Acyl carrier protein poses a problem of mixed chemistry. At this largely helical site, exposed hydrophobic side chains lie beside acidic ones, so a binder has to cover greasy surface without stranding charges away from water.

Target sequence: MEITAPDVVDAIGSVMDELSHMQPDDAFADLDIDSLTLVEAAVILSNKFGVRVDEFELADAGNAHAAAAMLTNRLAPRNAS

Starting antibody Fv: VH: QVQLQESGPGLVKPSETLSLTCTVSGFSDSGRSWHWVRQAPGKGLEWLGVIFASGPTVYNTPFTSRLTISVDTSKNQFSLKLSSVTAADTAVYYCARSDDMALEHWGQGTLVTVSS VL: EIVLTQSPDFQSVTPKEKVTITCRASQSVVNDLHWYQQKPDQSPKLLIKHTYDLESGIPSRFSGSGSGTDFTLTINSLEAEDAATYYCQQSLNGLSTFGQGTKLEIK

Modelled complex:
């Protein structure tokens, strides 16, 4: 299973109205979001995809493309049957 | 000033559902996250879970199958339901409010006893 | 699950002494570590958030330090009213846990 940048954007934007216009290539730093918004986004992604990601990892990823790659990598061991 | 007050039955029978409400007053702008914490008599604090303003919840691992946290924005209330209770669930239950996951505001706590 | 282990469990201290309480996380929580004081029959009170940030109204004798897995609450020149139980809390990924608590008594 592969998680894509559109999957990340849609998961966050469908729950958080303030991020409903986010695009896959938008840098999270440029979206003027605070640390609690990153916590909420990380919670949404973790719940949606059944993997753990925290707000510091999400910030370090920097955009939805890198976040999707990180999430996909965390699924691979469980899905490599 | 934000004030929180827990309410609900102080006595619950084993196997039933514990149900509590936290009423938030004295605010014009709501917090960003709402938490439940409990403390068994003579014991430490145990975090139960959170509901964020946008709706997502996170529950502490032992409670994921029994715990529901919900909010009623029309009444400035959020609630806890804990199903299938046992004597081990006897505790003081606190509601708390946070803007950043540190718990700045706490209710006074309410003792719930699980007994036949 | 991130486990927080506090040391010591209990300490008897003399007023005016410097007191340190430690909190060790089973994995890194970066700086998402908060400290609380609870006096008997009272709700917990936030002292320090995000490792270092002293909450408004908390005396400056309280301070926090650390990062990652090792954190310290310091009380410089202990006062009698500081007799209480102290808890650390981590909040990484919205999934919080508390340490087991450290009880301070005044001699």
């Amino acid at each position: 299973m592969e998680i894509t940048a559109p999957d990340v954007v849609d998961a966050i934007g469908s729950v958080m109205d303030e991020l409903s216009h986010m695009q896959p290539d938008d840098a999270f730093a440029d979206l003027d979001i605070d640390s609690l918004t990153l916590v909420e986004a990380a919670v949404i992604l973790s719940n949606k995809f059944g993997v753990r990601v925290d707000e510091f990892e999400l910030a370090d990823a920097g955009n939805a493309h890198a976040a999707a790659a990180m999430l996909t990598n965390r699924l691979a061991p469980r899905n490599a049957s | 000033q934000v004030q929180l007050q827990e309410s609900g039955p102080g006595l619950v029978k084993p196997s039933e559902t514990l149900s509590l409400t936290c009423t938030v007053s004295g605010f014009s702008d709501s917090g960003r996250s709402w938490h439940w914490v409990r403390q068994a008599p003579g014991k430490g604090l145990e975090w139960l879970g959170v509901i964020f303003a946008s709706g997502p919840t996170v529950y502490n691992t032992p409670f994921t199958s029994r715990l529901t946290i919900s909010v009623d924005t029309s009444k400035n209330q959020f609630s806890l339901k804990l199903s299938s209770v046992t004597a081990a669930d006897t505790a003081v239950y606190y509601c708390a409010r946070s803007d950043d996951m540190a718990l700045e505001h706490w209710g006074q706590g309410t003792l719930v006893t699980v007994s036949s | 699950e991130i486990v927080l282990t506090q040391s010591p469990d209990f300490q008897s201290v003399t007023p005016k002494e410097k007191v340190t309480i430690t909190c060790r996380a089973s994995q890194s929580v970066v700086n998402d570590l908060h400290w609380y004081q609870q006096k008997p029959d009272q709700s917990p009170k936030l002292l320090i958030k995000h490792t270092y940030d002293l909450e408004s109204g908390i005396p400056s004798r309280f301070s926090g330090s650390g990062s990652g897995t090792d954190f310290t609450l310091t009380i410089n020149s202990l006062e009698a009213e500081d007799a209480a139980t102290y808890y650390c809390q981590q909040s990484l990924n919205g999934l919080s846990t508390f340490g087991q608590g450290t009880k301070l008594e005044i001699k």

All structures and outcomes here were computed, and none was checked by experiment. Binder residues are marked HC (heavy chain) or LC (light chain), and unmarked numbered residues belong to the target. Numbering is sequential along each chain.

## Candidate 1

HC Phe52 to Asn ranked far lower than the starting design. In CDR-H2, the ring had rested against target Val39, Glu40 and Val43, and the variant had no reliable pose. A small polar amide probably could not cover this helical surface.

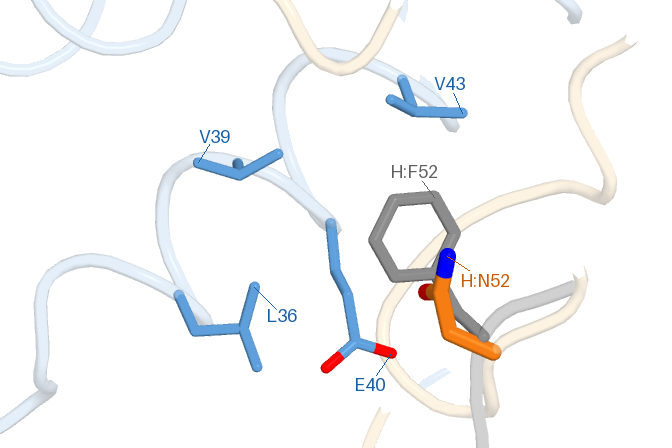
HC Phe52 to Asn, overlaid on the earlier pose, with the old side chain gray, the new one orange, and target Leu36, Val39, Glu40 and Val43 blue. Here and below, any dashes link polar atoms that lie close in one sampled model; the text follows the consensus of the predictions, so the two can differ.

## Candidate 2

HC Phe52 to Arg was predicted to be severely damaging, and no convincing complex emerged. Arginine offered bulk and a charge opposite to Glu40, which suggests that the flanking target valines needed a flat, nonpolar partner instead.

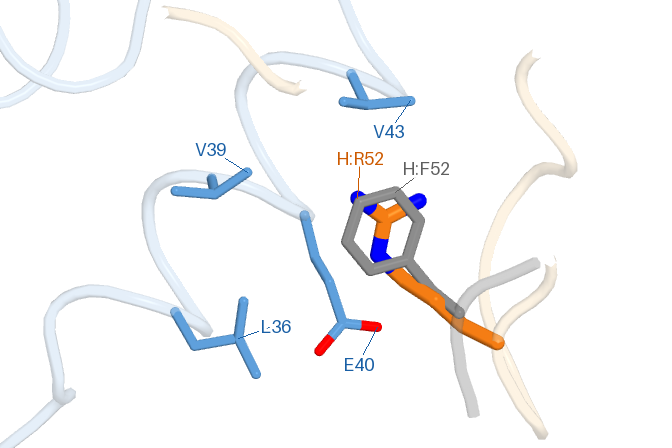
HC Phe52 to Arg, overlaid on the earlier pose beside target Leu36, Val39, Glu40 and Val43.

## Candidate 3

HC Ser54 to His with LC Asn31 to Val left predicted affinity about unchanged. The histidine kept serine's hydrogen bonding to Glu40, added a bond to Glu18 and lay against Val15 and Met16. In CDR-L1, valine packed against Phe56, which asparagine had only grazed. HC Phe52 also reached Leu36, but HC Thr57 lost its backbone hydrogen bond to Asn47, perhaps offsetting the gains. Neither mutation was kept.

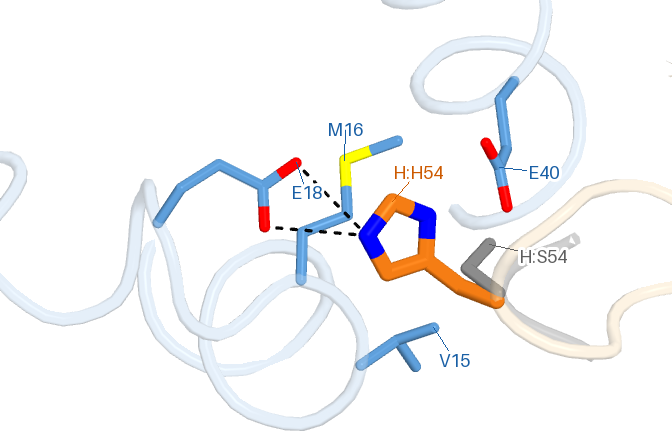
HC Ser54 to His with target Val15, Met16, Glu18 and Glu40.

## Candidate 4

HC Asp100 to Trp ranked lower than the starting design. The CDR-H3 aspartate had brushed Leu36, whereas tryptophan made no lasting target contact, although HC Met101 gained one with Val39. The indole may have been too bulky to settle there.

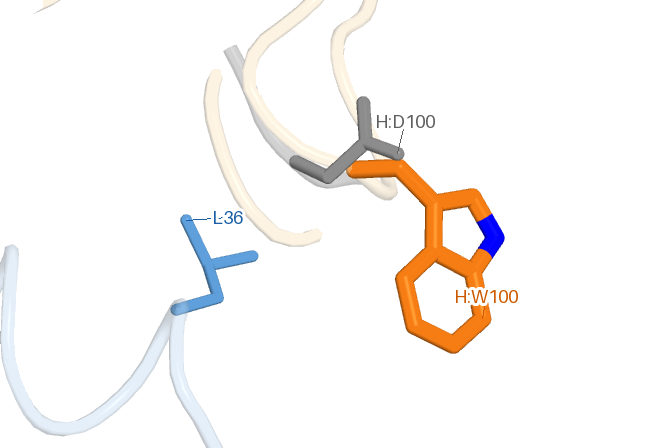
HC Asp100 to Trp with target Leu36.

## Candidate 5

With HC Ser54 to Ile, predicted affinity was far lower, and the binder could not be placed reliably. Serine and histidine had both hydrogen-bonded to Glu40. Isoleucine's side chain cannot, so it probably deprived that carboxylate of a partner.

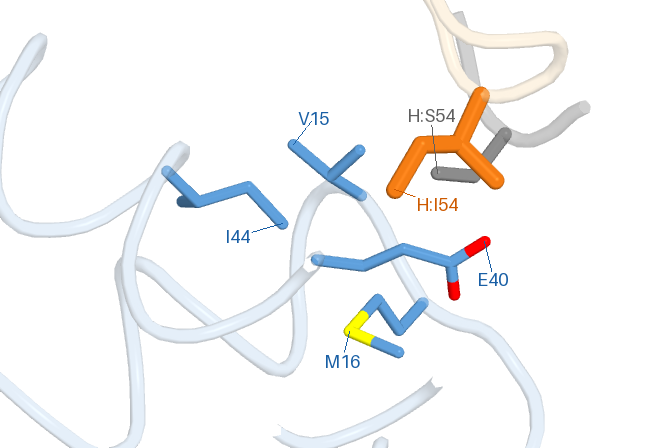
HC Ser54 to Ile with target Val15, Met16, Glu40 and Ile44.

## Candidate 6

LC Asp32 to Arg ranked higher and became the best design so far. In CDR-L1, aspartate had lain against Phe56 while holding a negative charge near Glu55. Arginine preserved the Phe56 contact and formed a salt bridge with Glu55, apparently turning repulsion into attraction.

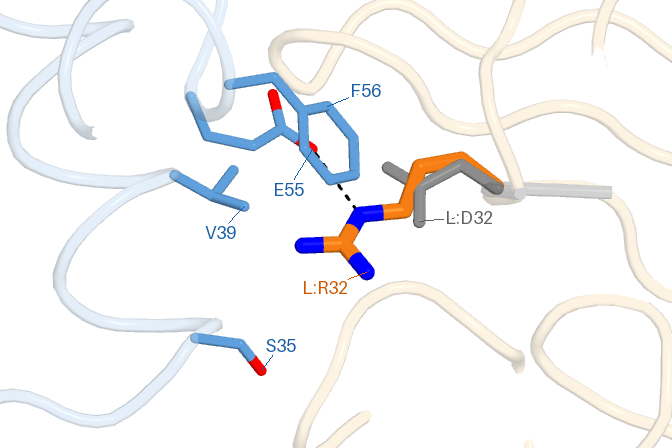
LC Asp32 to Arg with target Ser35, Val39, Glu55 and Phe56.

## Candidate 7

HC Ser33 to Ala with HC Asp100 to Leu was predicted to be advantageous, and both joined LC Arg32 in the best design so far. Leucine settled against Ser35 and Leu36, where aspartate had hardly reached. HC Phe52 gained contact with Leu36 as HC Met101 lost it. HC position 33, in CDR-H1, made no steady target contact either way. Leucine's hydrophobic fit was a plausible explanation, but neither mutation was tested alone.

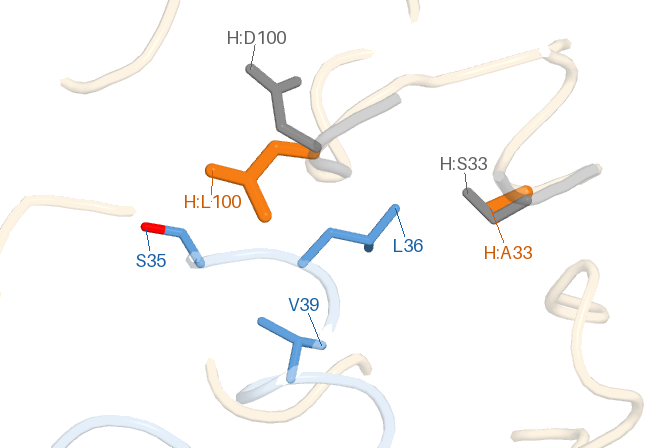
HC Asp100 to Leu and HC Ser33 to Ala with target Ser35, Leu36 and Val39.

## Candidate 8

LC Arg32 to Asp ranked far below the best design so far. The reversal removed the salt bridge to Glu55 and left no dependable pose, consistent with renewed repulsion between the acids.

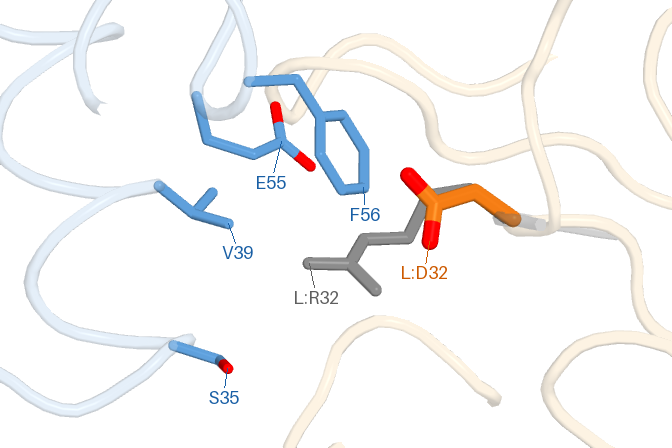
LC Arg32 to Asp, overlaid on the earlier pose beside target Ser35, Val39, Glu55 and Phe56.

## Candidate 9

HC Asp99 to Met was expected to hurt greatly, and the modelled complex became uncertain. This CDR-H3 aspartate had only skimmed Leu36, so its target contacts did not explain the loss.

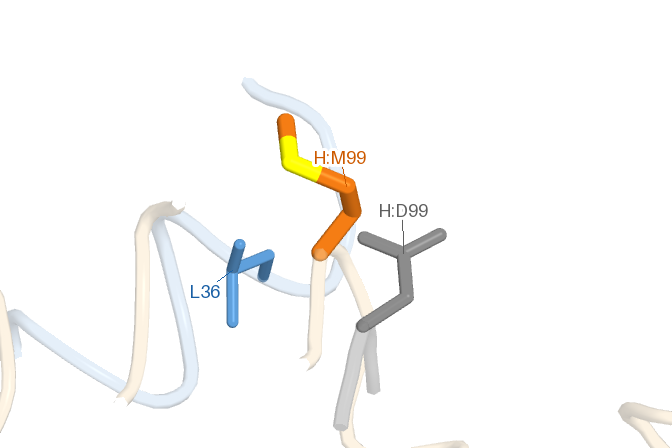
HC Asp99 to Met with target Leu36.

## Candidate 10

LC Asn93 to Gln with LC Gly94 to Leu sharply lowered predicted affinity. In CDR-L3, asparagine had hydrogen-bonded to Ser46 and the Val53 backbone, touched Asp54, and used its own backbone to bond with Arg52 and Glu55. Glycine had grazed Val39 and Val43. The variant lacked a trustworthy pose, possibly through crowding, though neither mutation could be blamed separately.

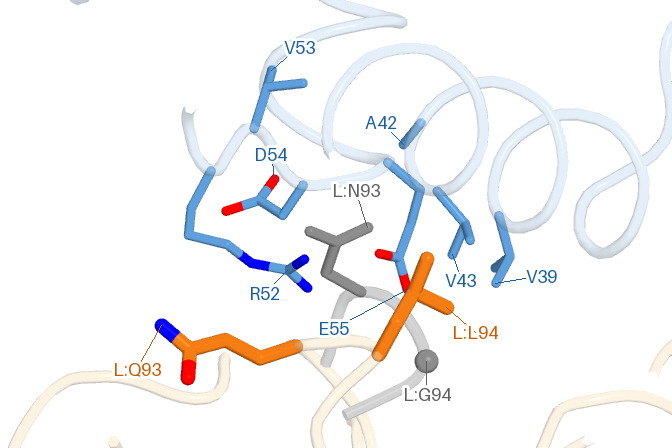
LC Asn93 to Gln and LC Gly94 to Leu, overlaid on the earlier pose near target Val39, Val43 and Arg52 through Glu55.

## Candidate 11

LC Arg32 to Trp was predicted to be very damaging, with no reliable placement. An indole might have suited Phe56, but it could not replace the salt bridge to Glu55. Positive charge seemed to matter more than bulk.

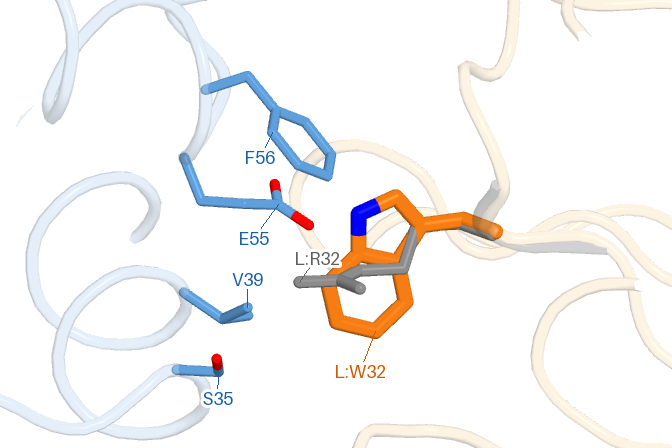
LC Arg32 to Trp, overlaid on the earlier pose beside target Ser35, Val39, Glu55 and Phe56.

## Candidate 12

HC Asp99 to Ile ranked far lower and gave no convincing complex. Despite nearby Leu36, a branched hydrophobe fared as poorly as methionine. The aspartate may have supported the shape of its own loop.

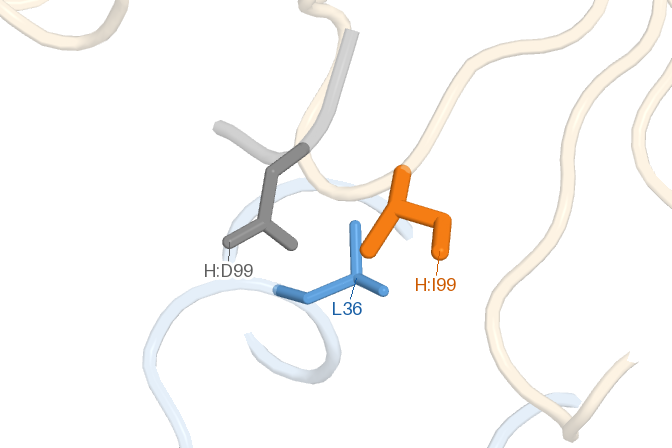
HC Asp99 to Ile with target Leu36.

## Candidate 13

For HC Asp99 to Leu with LC Gly94 to Met, predicted affinity was much lower and the pose unresolved. Both original residues had made only glancing contacts, aspartate with Leu36 and glycine with Val39 and Val43. Either mutation might have distorted its loop.

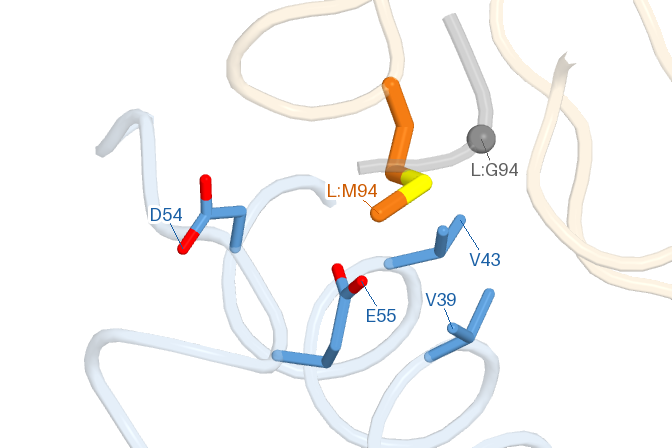
LC Gly94 to Met with target Val39, Val43, Asp54 and Glu55.

## Candidate 14

HC Arg32 to Gly with HC Pro56 to Ala was predicted to be tolerated, ranking about level, and was not carried forward. The CDR-H1 arginine, salt-bridged to Asp34 in the starting design, by now only brushed Leu36, as did glycine. In CDR-H2, proline's packing against Val15 and Ile44 gave way to alanine's faint contact with Val43 and Ile44. Together, the smaller residues apparently cost little.

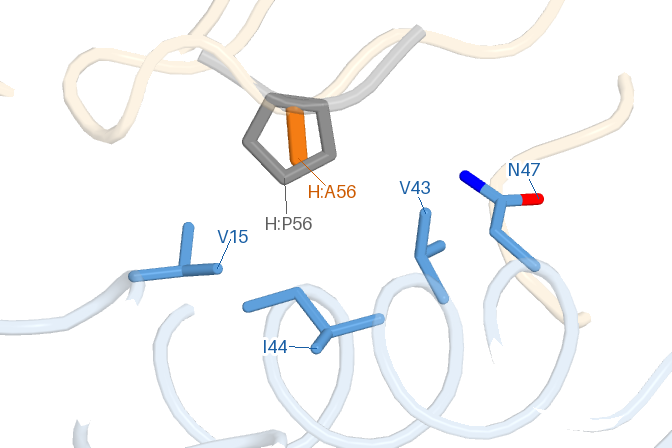
HC Pro56 to Ala with target Val15, Val43, Ile44 and Asn47.

## Candidate 15

HC Pro56 to Tyr with HC Asp99 to Gly ranked far lower. Tyrosine covered Val15, Val43 and Ile44, while glycine, like aspartate, scarcely met Leu36. New contacts included a salt bridge from LC Arg32 to Asp54, but HC Phe52 lost Leu36 and Val39, and HC Thr57 lost its bond to Asn47. CDR-H2 seemed to have been displaced, though either mutation could have contributed.

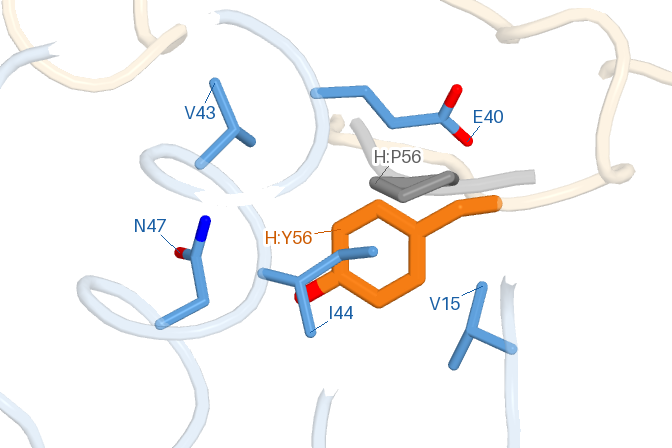
HC Pro56 to Tyr with target Val15, Glu40, Val43, Ile44 and Asn47.

## Candidate 16

HC Pro56 to Met was expected to hurt badly. Methionine kept Ile44 and exchanged Val15 for Glu40 and Val43. Meanwhile HC Phe52 lost Val43, LC Arg32 lost Phe56, and the bond from HC Thr57 to Asn47 disappeared again. A large side chain here probably made its contacts at the expense of others.

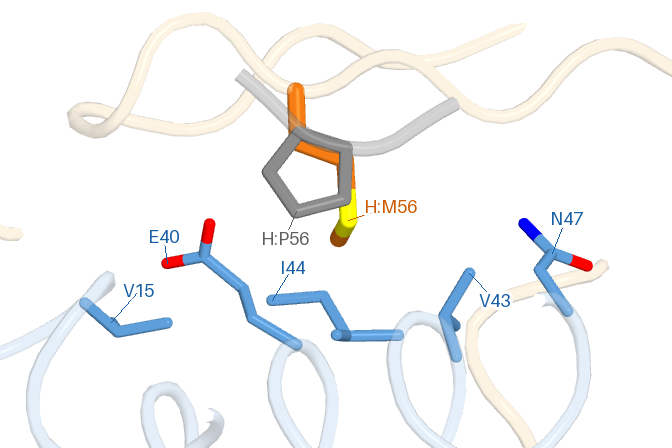
HC Pro56 to Met with target Val15, Glu40, Val43, Ile44 and Asn47.

## Candidate 17

HC Arg32 to Leu gave far lower predicted affinity and no dependable pose. Arginine's marginal contact with Leu36 did not explain this, especially since glycine had been tolerated there alongside HC Ala56.

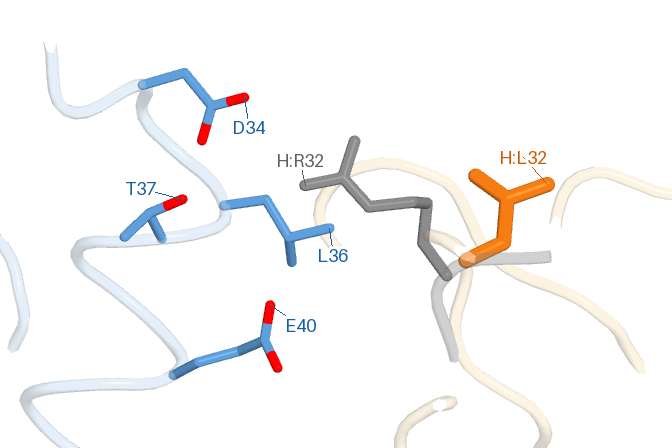
HC Arg32 to Leu, overlaid on the earlier pose beside target Asp34, Leu36, Thr37 and Glu40.

## Candidate 18

LC Asn93 to Gly ranked higher and was kept. Glycine gave up the contacts with Ser46, Val53 and Asp54 but retained the backbone hydrogen bonds to Arg52 and Glu55, and LC Leu95 now leaned on Arg52. Glycine's flexibility may have let CDR-L3 fit the target more comfortably.

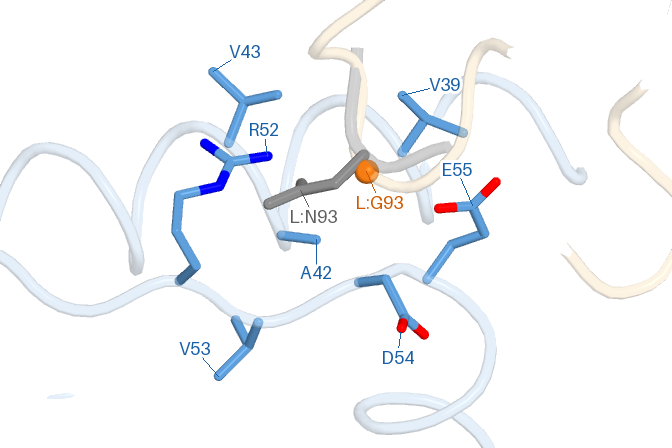
LC Asn93 to Gly with target Val39, Ala42, Val43 and Arg52 through Glu55.

## What the predictions favored

Candidate 18 was the best overall and ranked far higher than the start. It carried HC Ser33 to Ala, HC Asp100 to Leu, LC Asp32 to Arg and LC Asn93 to Gly.

Final sequence: VH: QVQLQESGPGLVKPSETLSLTCTVSGFSDSGRAWHWVRQAPGKGLEWLGVIFASGPTVYNTPFTSRLTISVDTSKNQFSLKLSSVTAADTAVYYCARSDLMALEHWGQGTLVTVSS VL: EIVLTQSPDFQSVTPKEKVTITCRASQSVVNRLHWYQQKPDQSPKLLIKHTYDLESGIPSRFSGSGSGTDFTLTINSLEAEDAATYYCQQSLGGLSTFGQGTKLEIK

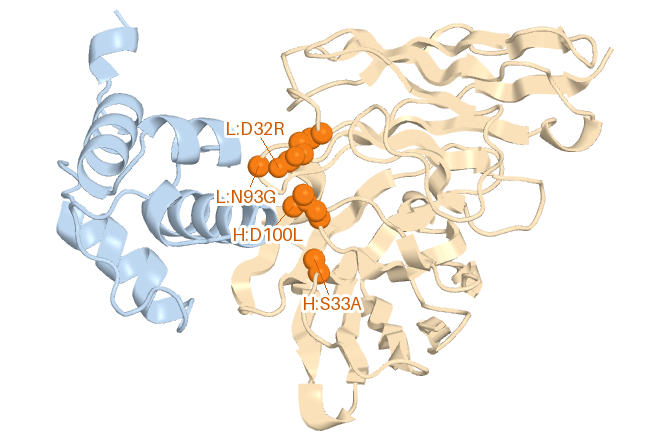
The final complex, with the target pale blue, the binder pale orange and side chains that differ from the start as orange spheres.

The predictions favored nonpolar cover for the helical surface: aromatic HC Phe52 over Leu36, Val39 and Val43, supported by HC Val58 and HC Leu100, with LC Val30 and LC Leu92 against Phe56. The target's acids were best met by a hydrogen-bond donor at HC position 54 for Glu40 and by positively charged LC Arg32 for Glu55. Backbone hydrogen bonds from HC Thr57 and LC Gly93 completed the interface.

They disfavored polar replacements for HC Phe52, bulk at HC position 56, leucine at HC position 32, tryptophan at HC position 100 and every tested replacement of HC Asp99. Enlarging LC Gly94 also looked risky, although it was tried only alongside other mutations.